Engineer: The binder covers a surface where a glycine-containing loop runs beside a helical stretch near the target's C-terminus, with acidic residues around the edges. The target is RNA polymerase subunit sigma-70 from Haloferax, possibly just one domain of it.

Target sequence: MDSNIITEVYALPERLGLPYAFTRIDAVYIWTLGGYQVARNPDDYPIFVAVLESDVSSWQSFFEEYHIPSAFERQPETEVEGPLQVVLEPRPNLSTTTVEGHPVITLQETLEYARENSCHFGSAIPVLQEQYDATEE

Starting design, an 83-residue minibinder: LSKNKREKLKAFLKIAREVKERMNEKLKEKGVSKEEAYELNKKFFKMQYDFYKNEFDDYTDREEVIAVLTKMMLKLIEEFLAQ

The two are predicted to dock like this:
């Protein structure tokens, strides 16, 4: 299911006005321009957002205001009301870029993530690597 | 790096997203389990990338590429269901 809800949730973090970057599964999704998505589905849809450690409380309050559960690790779908949850990844600093209007972790970090999780993302590695090689020349 | 290479990959990935949306609709229609859909999605993306490497340059019409990839997708699903 491609739904306006998912598109709206991807746009939501920008409204707070604090630094952030999509990471993990979302980074692979964004860097493949939506061509590669696994490990989630319409009924169980975690969204992974890297944020500054100093801003964690602000992000928690923000998502609570929108009735979207947030935590520091993905929760089982049986413990989450509704299909969406946000997994906050606090960091002391953020290194980000923008792809199709979305702040996202770097391509290098996305490749590292994909390689470390190749049982899920191995099929995406060649595309990510080709993009990386293209920017290095 | 060549601007043409970047634009080619971007064009392909946008097509891949559109075909994936059609694949997800088809898998839902056929009642394919979450686990089976996951494996099929991984396999099909690899097939799409192989197409990109070997055949994509032979096409100048976006809709023609979508039609070819859709046909590949339907064949994959049909073969899976026949097992």
């Amino acid at each position: 299911m491609d739904s306006n809800i998912i598109t709206e949730v991807y746009a939501l973090p920008e409204r707070l006005g604090l630094p952030y970057a999509f990471t993990r599964i979302d980074a692979v999704y964004i860097w493949t321009l939506g061509g590669y998505q696994v490990a989630r589905n319409p009924d169980d849809y975690p969204i992974f957002v890297a944020v500054l450690e100093s801003d964690v409380s602000s992000w928690q309050s923000f998502f609570e205001e929108y009735h979207i559960p947030s935590a520091f690790e993905r929760q089982p779908e049986t413990e989450v009301e509704g299909p969406l949850q946000v997994v906050l990844e606090p960091r002391p600093n953020l290194s980000t870029t923008t792809v199709e209007g979305h702040p996202v972790i770097t391509l290098q970090e996305t490749l590292e993530y994909a390689r470390e999780n190749s049982c899920h993302f191995g099929s995406a590695i060649p595309v990510l690597q080709e993009q990386y090689d293209a920017t290095e020349e | 790096l060549s601007k043409n290479k970047r634009e080619k990959l971007k064009a392909f990935l946008k097509i891949a997203r559109e075909v994936k949306e059609r694949m997800n609709e088809k898998l839902k229609e056929k009642g394919v389990s979450k686990e089976e859909a996951y494996e099929l999605n991984k396999k099909f993306f690899k097939m799409q990338y192989d197409f990109y490497k070997n055949e994509f340059d032979d096409y100048t019409d976006r809709e023609e590429v979508i039609a070819v990839l859709t046909k590949m997708m339907l064949k994959l699903i049909e073969e899976f269901l026949a097992q």

How do they meet?

Analyst: Every structure and binding effect here is computed, not measured. The binder's first helix lies along the target's T32 to G34, with L13 also reaching the target's V127. Its second helix sets Y38, K42, F45, Y49 and Y52 along the target's H120 to E130, with Y38 and F45 also touching the loop.

Engineer: What do K20T and E21N do in the first helix?

Analyst: They are predicted to weaken binding greatly. The binder's K20 only grazes the target's G34, G35 and Q37, and its E21 has no lasting partner. The mutant cannot be placed reliably, and those sparse contacts don't explain the loss.

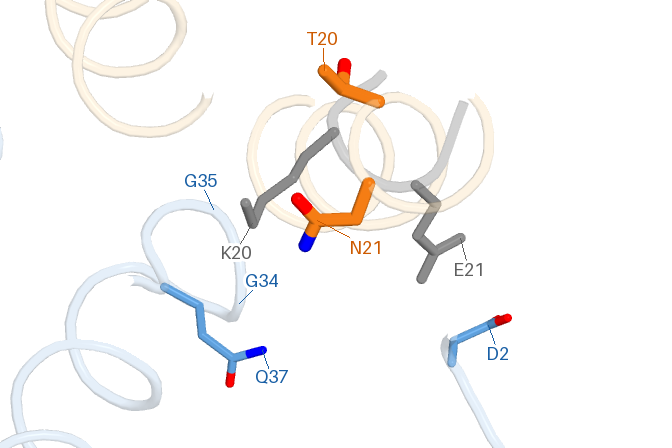
K20T and E21N overlaid on the earlier pose near the target's G34, G35 and Q37, with old side chains gray, new ones orange and target residues blue. Each close-up shows one of several predicted models, with close polar atoms joined by dashes; the discussion ignores those that don't recur across predictions.

Engineer: What about L13Q with Y52K, one in each helix?

Analyst: This mutant is predicted to bind more weakly, and its placement is uncertain. The binder's L13 rests against the target's T32, L33 and V127, while its Y52 hydrogen-bonds to the target's E130. Glutamine may be too polar for that greasy patch, or lysine a poor substitute for the ring.

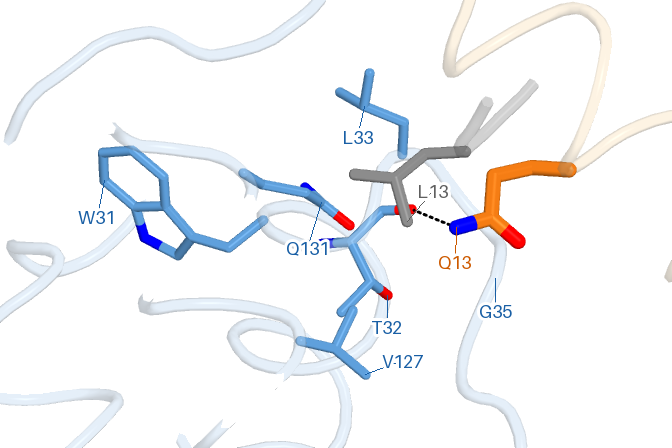
L13Q beside the target's T32, L33 and V127.

Engineer: And K20M with Y49W?

Analyst: Predicted binding is much weaker, with no dependable pose. The binder's Y49 covers the target's P126 and V127 and hydrogen-bonds to E130. Tryptophan is bulkier and lacks the hydroxyl, but the loss could also come from methionine beside the loop.

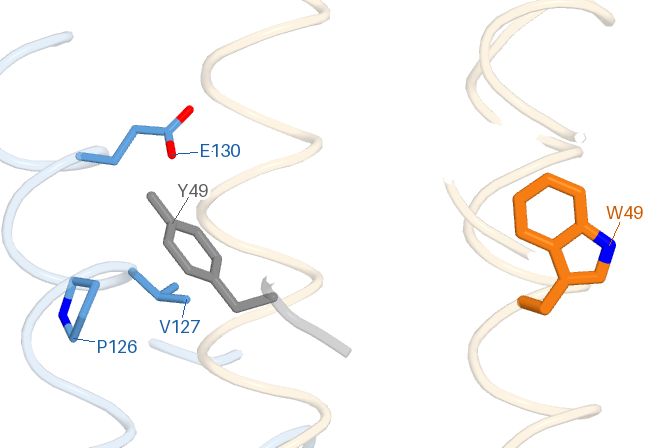
Y49W overlaid on the earlier pose, with the target's P126, V127 and E130.

Engineer: How does F45M fare alone?

Analyst: Predicted binding is about the same, so the edit is not kept. From the second helix, F45 touches the target's G35, Y36, S123, A124 and V127, whereas methionine holds only Y36 and S123. A flexible hydrophobic chain seems adequate, perhaps helped by a new hydrogen bond from the binder's S2 to the target's E137.

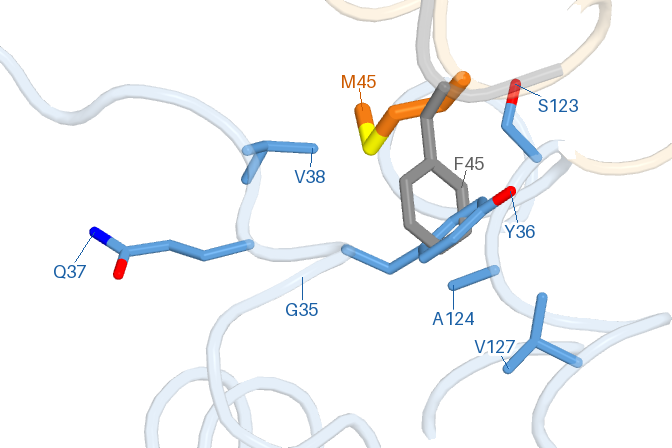
F45M among the target's G35, Y36, S123, A124 and V127.

Engineer: Suppose Y38T accompanies F45M.

Analyst: Together they are predicted to weaken binding, and the arrangement is unclear. The binder's Y38, early in the second helix, leans on the target's V38 and A39 and hydrogen-bonds to H120. Since F45M alone is neutral, suspicion falls on threonine, which may supply neither those contacts nor replacements.

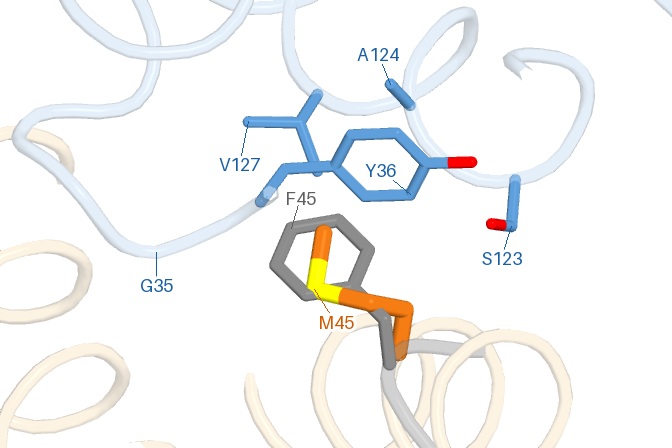
F45M with the target's G35, Y36, S123 and V127.

Engineer: What does K20Q do by itself?

Analyst: The mutant is predicted to bind far more weakly and has no trustworthy pose. This isolates binder position 20 as sensitive, although lysine's glancing contact with the target's loop doesn't reveal why.

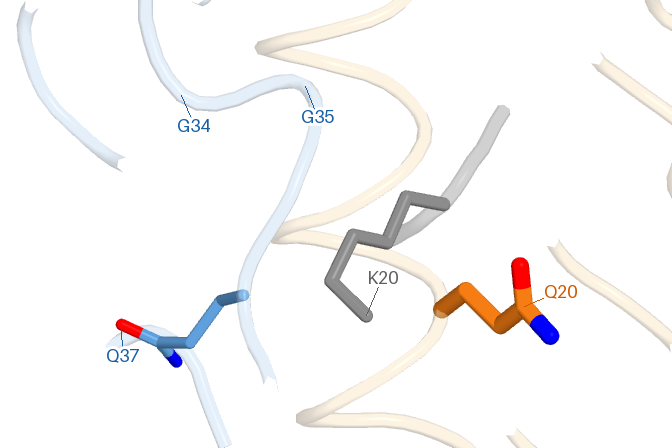
K20Q overlaid on the earlier pose, near the target's G34, G35 and Q37.

Engineer: What of K42E and F45Y in the second helix?

Analyst: Weaker binding is predicted, with the placement in doubt. The binder's K42 lies against the target's H120 and hydrogen-bonds to the backbone of C119. Glutamate cannot donate such a bond, and tyrosine adds a hydroxyl to a largely nonpolar contact, so either could be responsible.

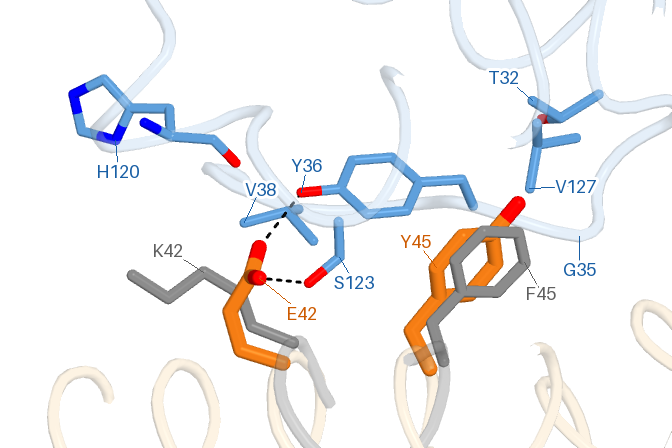
K42E and F45Y with the target's Y36, H120, S123 and V127.

Engineer: And K10M with F45M?

Analyst: Predicted binding is essentially unchanged, and neither edit stays. In the first helix, M10 keeps lysine's contact with the target's L33 and adds Q131, while M45 again touches Y36 and S123. Lysine's charge appears dispensable there.

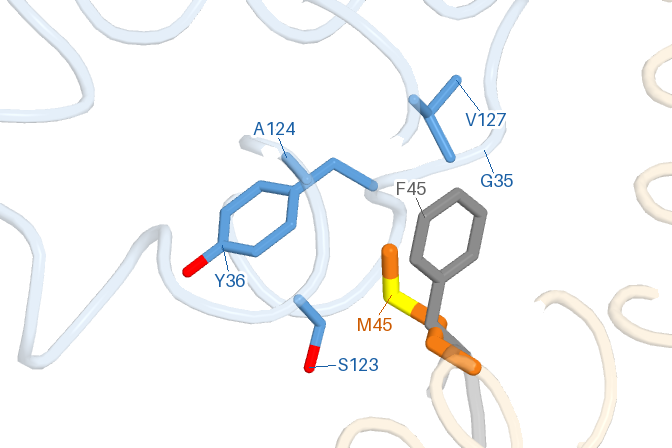
F45M beside the target's Y36, S123 and V127.

Engineer: How about E21H with F45L?

Analyst: The pair is predicted to weaken binding, and the model is unsure where the binder sits. Branched leucine may fit between the target's Y36 and S123 less well than phenylalanine or methionine. The binder's E21 has no regular partner, but histidine's effect there cannot be separated out.

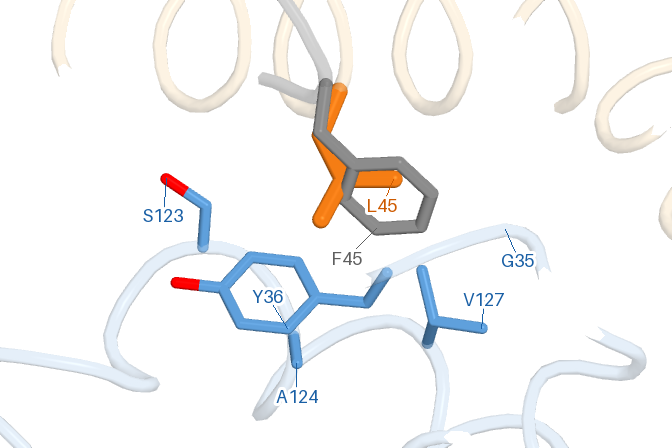
F45L among the target's G35, Y36, S123 and V127.

Engineer: What happens with K10R and N24F, both in the first helix?

Analyst: This mutant is predicted to bind more tightly and becomes the best design so far. R10 keeps the contact with the target's L33, and F24 reaches the target's Q37, where asparagine had no stable contact. The binder's K20 now hydrogen-bonds to Q37 and the backbone of G34, though its K34 loses a salt bridge to the target's E77. A firmer hold on the loop may explain the gain, but neither edit is isolated.

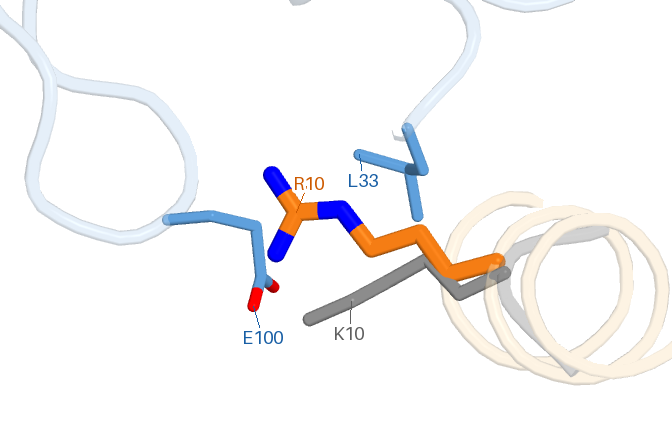
K10R with the target's L33 and E100.

Engineer: On that design, what do K42Q and K46L do?

Analyst: They are predicted to weaken binding. Q42 adds hydrogen bonds to the target's Y36, G122 and S123, and L46 settles against S123, which lysine only brushed. However, the binder shifts, and its L13 leaves the target's T32 and V127. Local gains in the second helix seem to cost hydrophobic contact in the first.

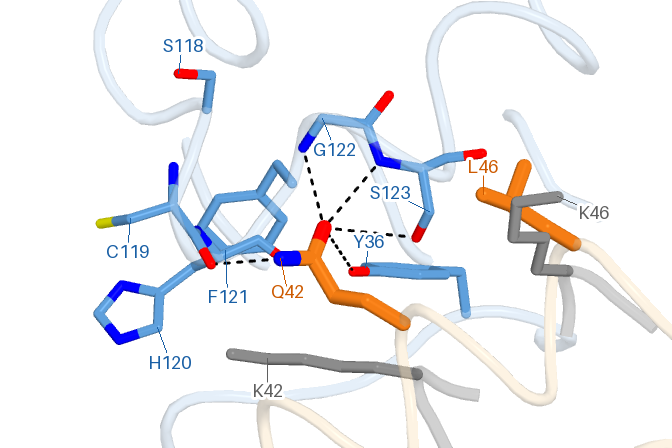
K42Q and K46L near the target's Y36, C119, H120, G122 and S123.

Engineer: And K28R with F45Y?

Analyst: A large loss of binding is predicted, with no reliable pose. The binder's K28, late in the first helix, has no consistent partner, whereas its F45 nestles among the target's T32, G35, Y36, A124 and V127. Tyrosine's hydroxyl may be unwelcome there, though F45Y again comes with another edit.

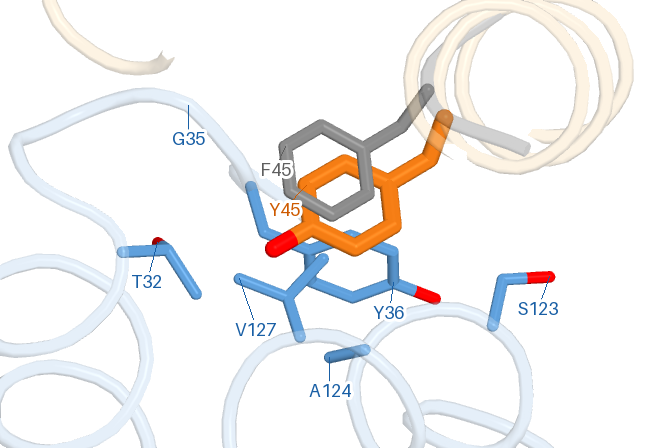
F45Y among the target's T32, G35, Y36, A124 and V127.

Engineer: What about K20N with K42R?

Analyst: These are predicted to strengthen binding, and both join the best design so far. N20 trades lysine's hydrogen bonds to the target's G34 and Q37 for a bond to the backbone of G35. R42 retains the target's V38 and S123 but loses C119 and H120. Meanwhile, the binder's R10 forms a salt bridge with the target's E100, and the backbone of its R17 bonds to Q37. The gain may come from this resettling and can't be assigned to either edit.

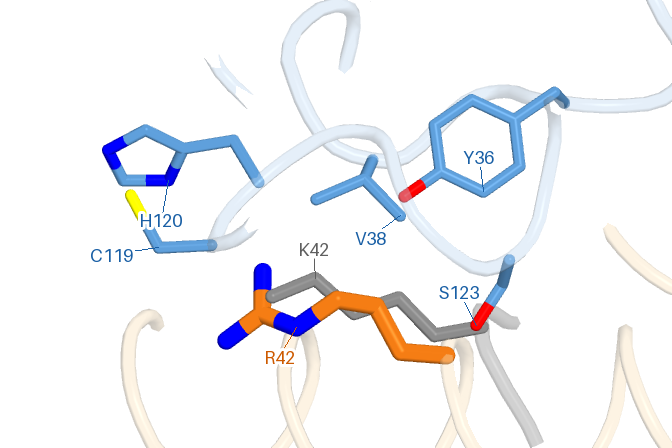
K42R with the target's V38, C119, H120 and S123.

Engineer: How does K28Y fare?

Analyst: The mutant is predicted to bind more weakly. Neither lysine nor tyrosine holds the target steadily here, though the binder's R17 loses its backbone bond to the target's Q37. Removing a positive charge near the target's D43 might matter, but direct contacts don't settle it.

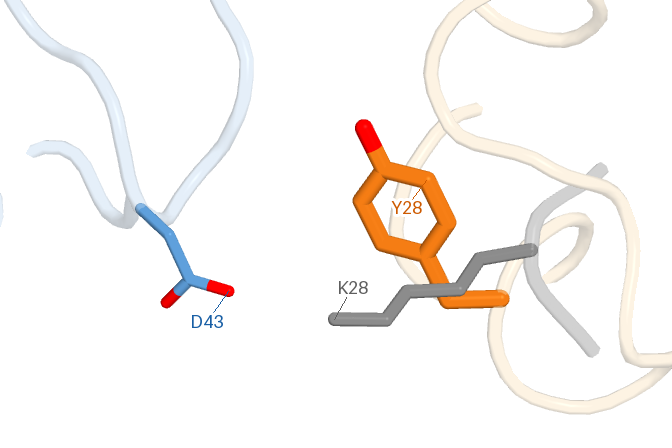
K28Y near the target's D43.

Engineer: And Y38N in the second helix?

Analyst: It is predicted to strengthen binding greatly, making this the best design so far. Tyrosine at this stage simply rests on the target's V38 and A39. Asparagine keeps V38 and hydrogen-bonds to the target's N41 and the backbone of A39. The binder's K34 regains the target's E77, and its R42 bonds to the backbone of C119. The short amide probably meets the loop's polar groups in a way that tyrosine, and perhaps threonine, cannot.

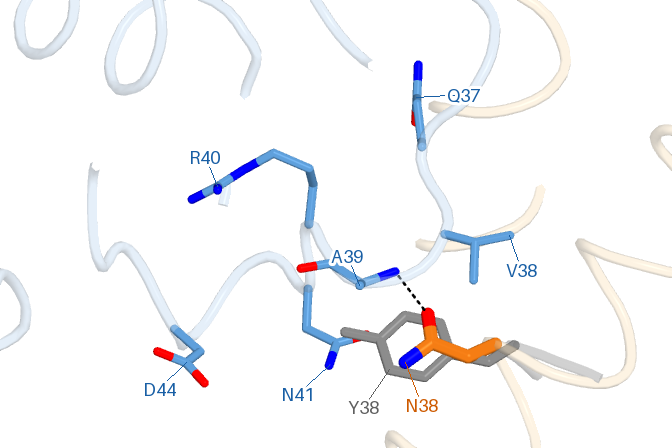
Y38N beside the target's V38, A39 and N41.

Engineer: With that in place, what does A16N do?

Analyst: Much weaker binding is predicted. In the first helix, both alanine and asparagine only skim the target's G35, but the binder's N20, K34 and R42 lose their contacts with the target's Q37, E77 and C119, respectively. The larger side chain may disturb how the helices sit.

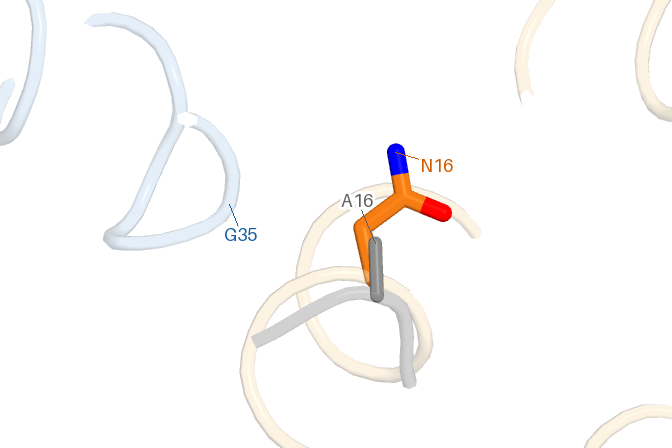
A16N next to the target's G35.

Engineer: What about F45K and Y52L in the second helix?

Analyst: This mutant is predicted to bind far more weakly. K45 keeps the target's Y36 but gives up G35, S123 and V127, and L52 cannot make tyrosine's hydrogen bond to E130. A charge in a nonpolar site and a lost polar anchor could both contribute.

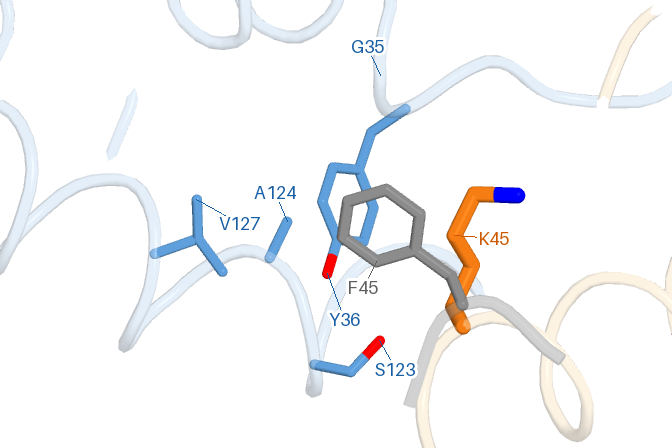
F45K with the target's G35, Y36, S123 and V127.

Engineer: And A16H with Y52R?

Analyst: They are predicted to weaken binding sharply, leaving the pose unresolved. Histidine may crowd the space by the target's G35. Arginine could in principle pair with the target's E130, but it lacks the ring that Y52 lays against that residue.

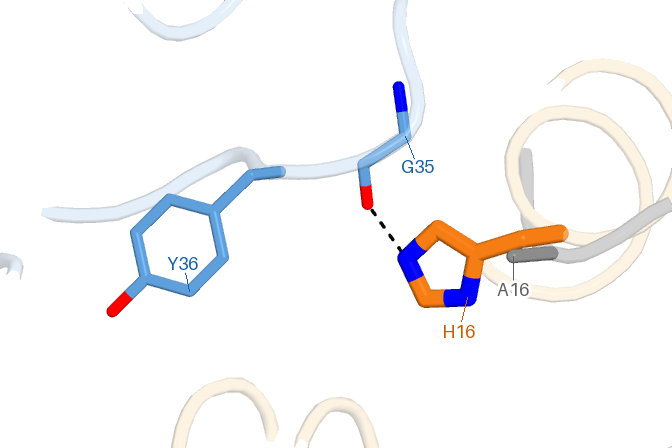
A16H near the target's G35 and Y36.

Engineer: What do N20F and F24L do in the first helix?

Analyst: Predicted binding becomes far weaker. F20 still touches the target's Q37 but lacks asparagine's hydrogen bond to the backbone of G35, and L24 loses phenylalanine's contact with Q37. The binder's R17 also lets go of Q37, suggesting a looser hold on the loop.

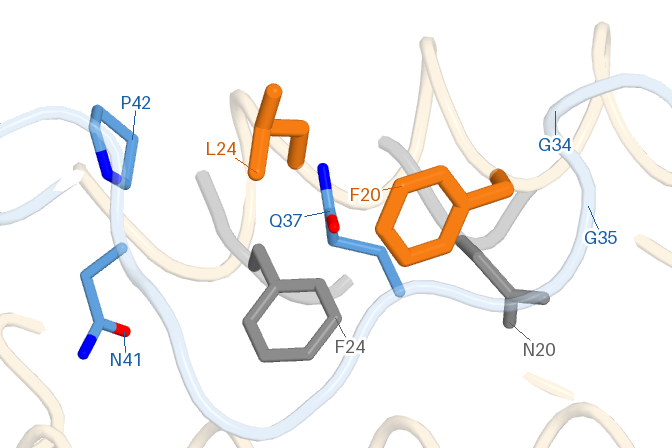
N20F and F24L near the target's G34, G35 and Q37.

Engineer: Which design comes out best overall?

Analyst: The one carrying K10R, K20N, N24F, Y38N and K42R. It is predicted to bind far more tightly than the start, with a confidently modelled interface.

Final design: LSKNKREKLRAFLKIAREVNERMFEKLKEKGVSKEEANELNRKFFKMQYDFYKNEFDDYTDREEVIAVLTKMMLKLIEEFLAQ

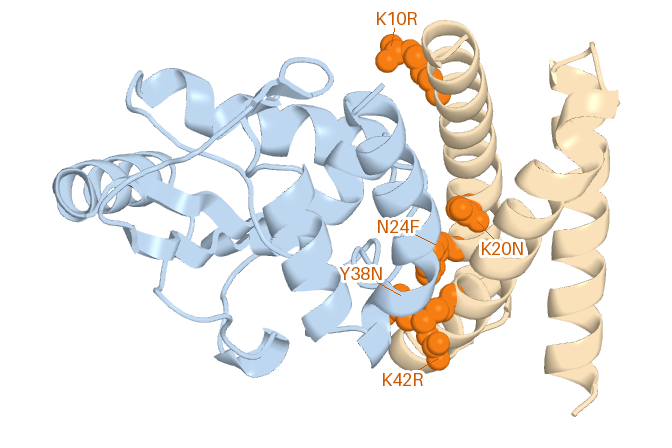
The whole final complex, with the target pale blue, the binder pale orange and side chains that differ from the start as orange spheres.

Engineer: So what does this target want from a binder?

Analyst: The predictions favor a hydrophobic centre, with the binder's L13 against the target's T32, L33 and V127, and its F45 between Y36 and S123, where methionine is also tolerated. Along the target's loop they favor short amides, most clearly the binder's N38 and, with less certainty, its N20, alongside an aromatic F24 against the target's Q37.

The best model also has the binder's Y49 and Y52 hydrogen-bonding to the target's E130, and its R42 bonding to the backbone of C119. Around the rim, the binder's K5, R10, K28 and K34 pair with the target's E137, E100, D43 and E77.

On the binder, the predictions argue against enlarging A16, glutamine at 20 and tyrosine at 28. Paired edits also caution against polar replacements at 13 or 45, giving up the tyrosines at 49 or 52, and losing the positive charge at 42. Added local contacts appear to help only when the rest of the interface stays seated.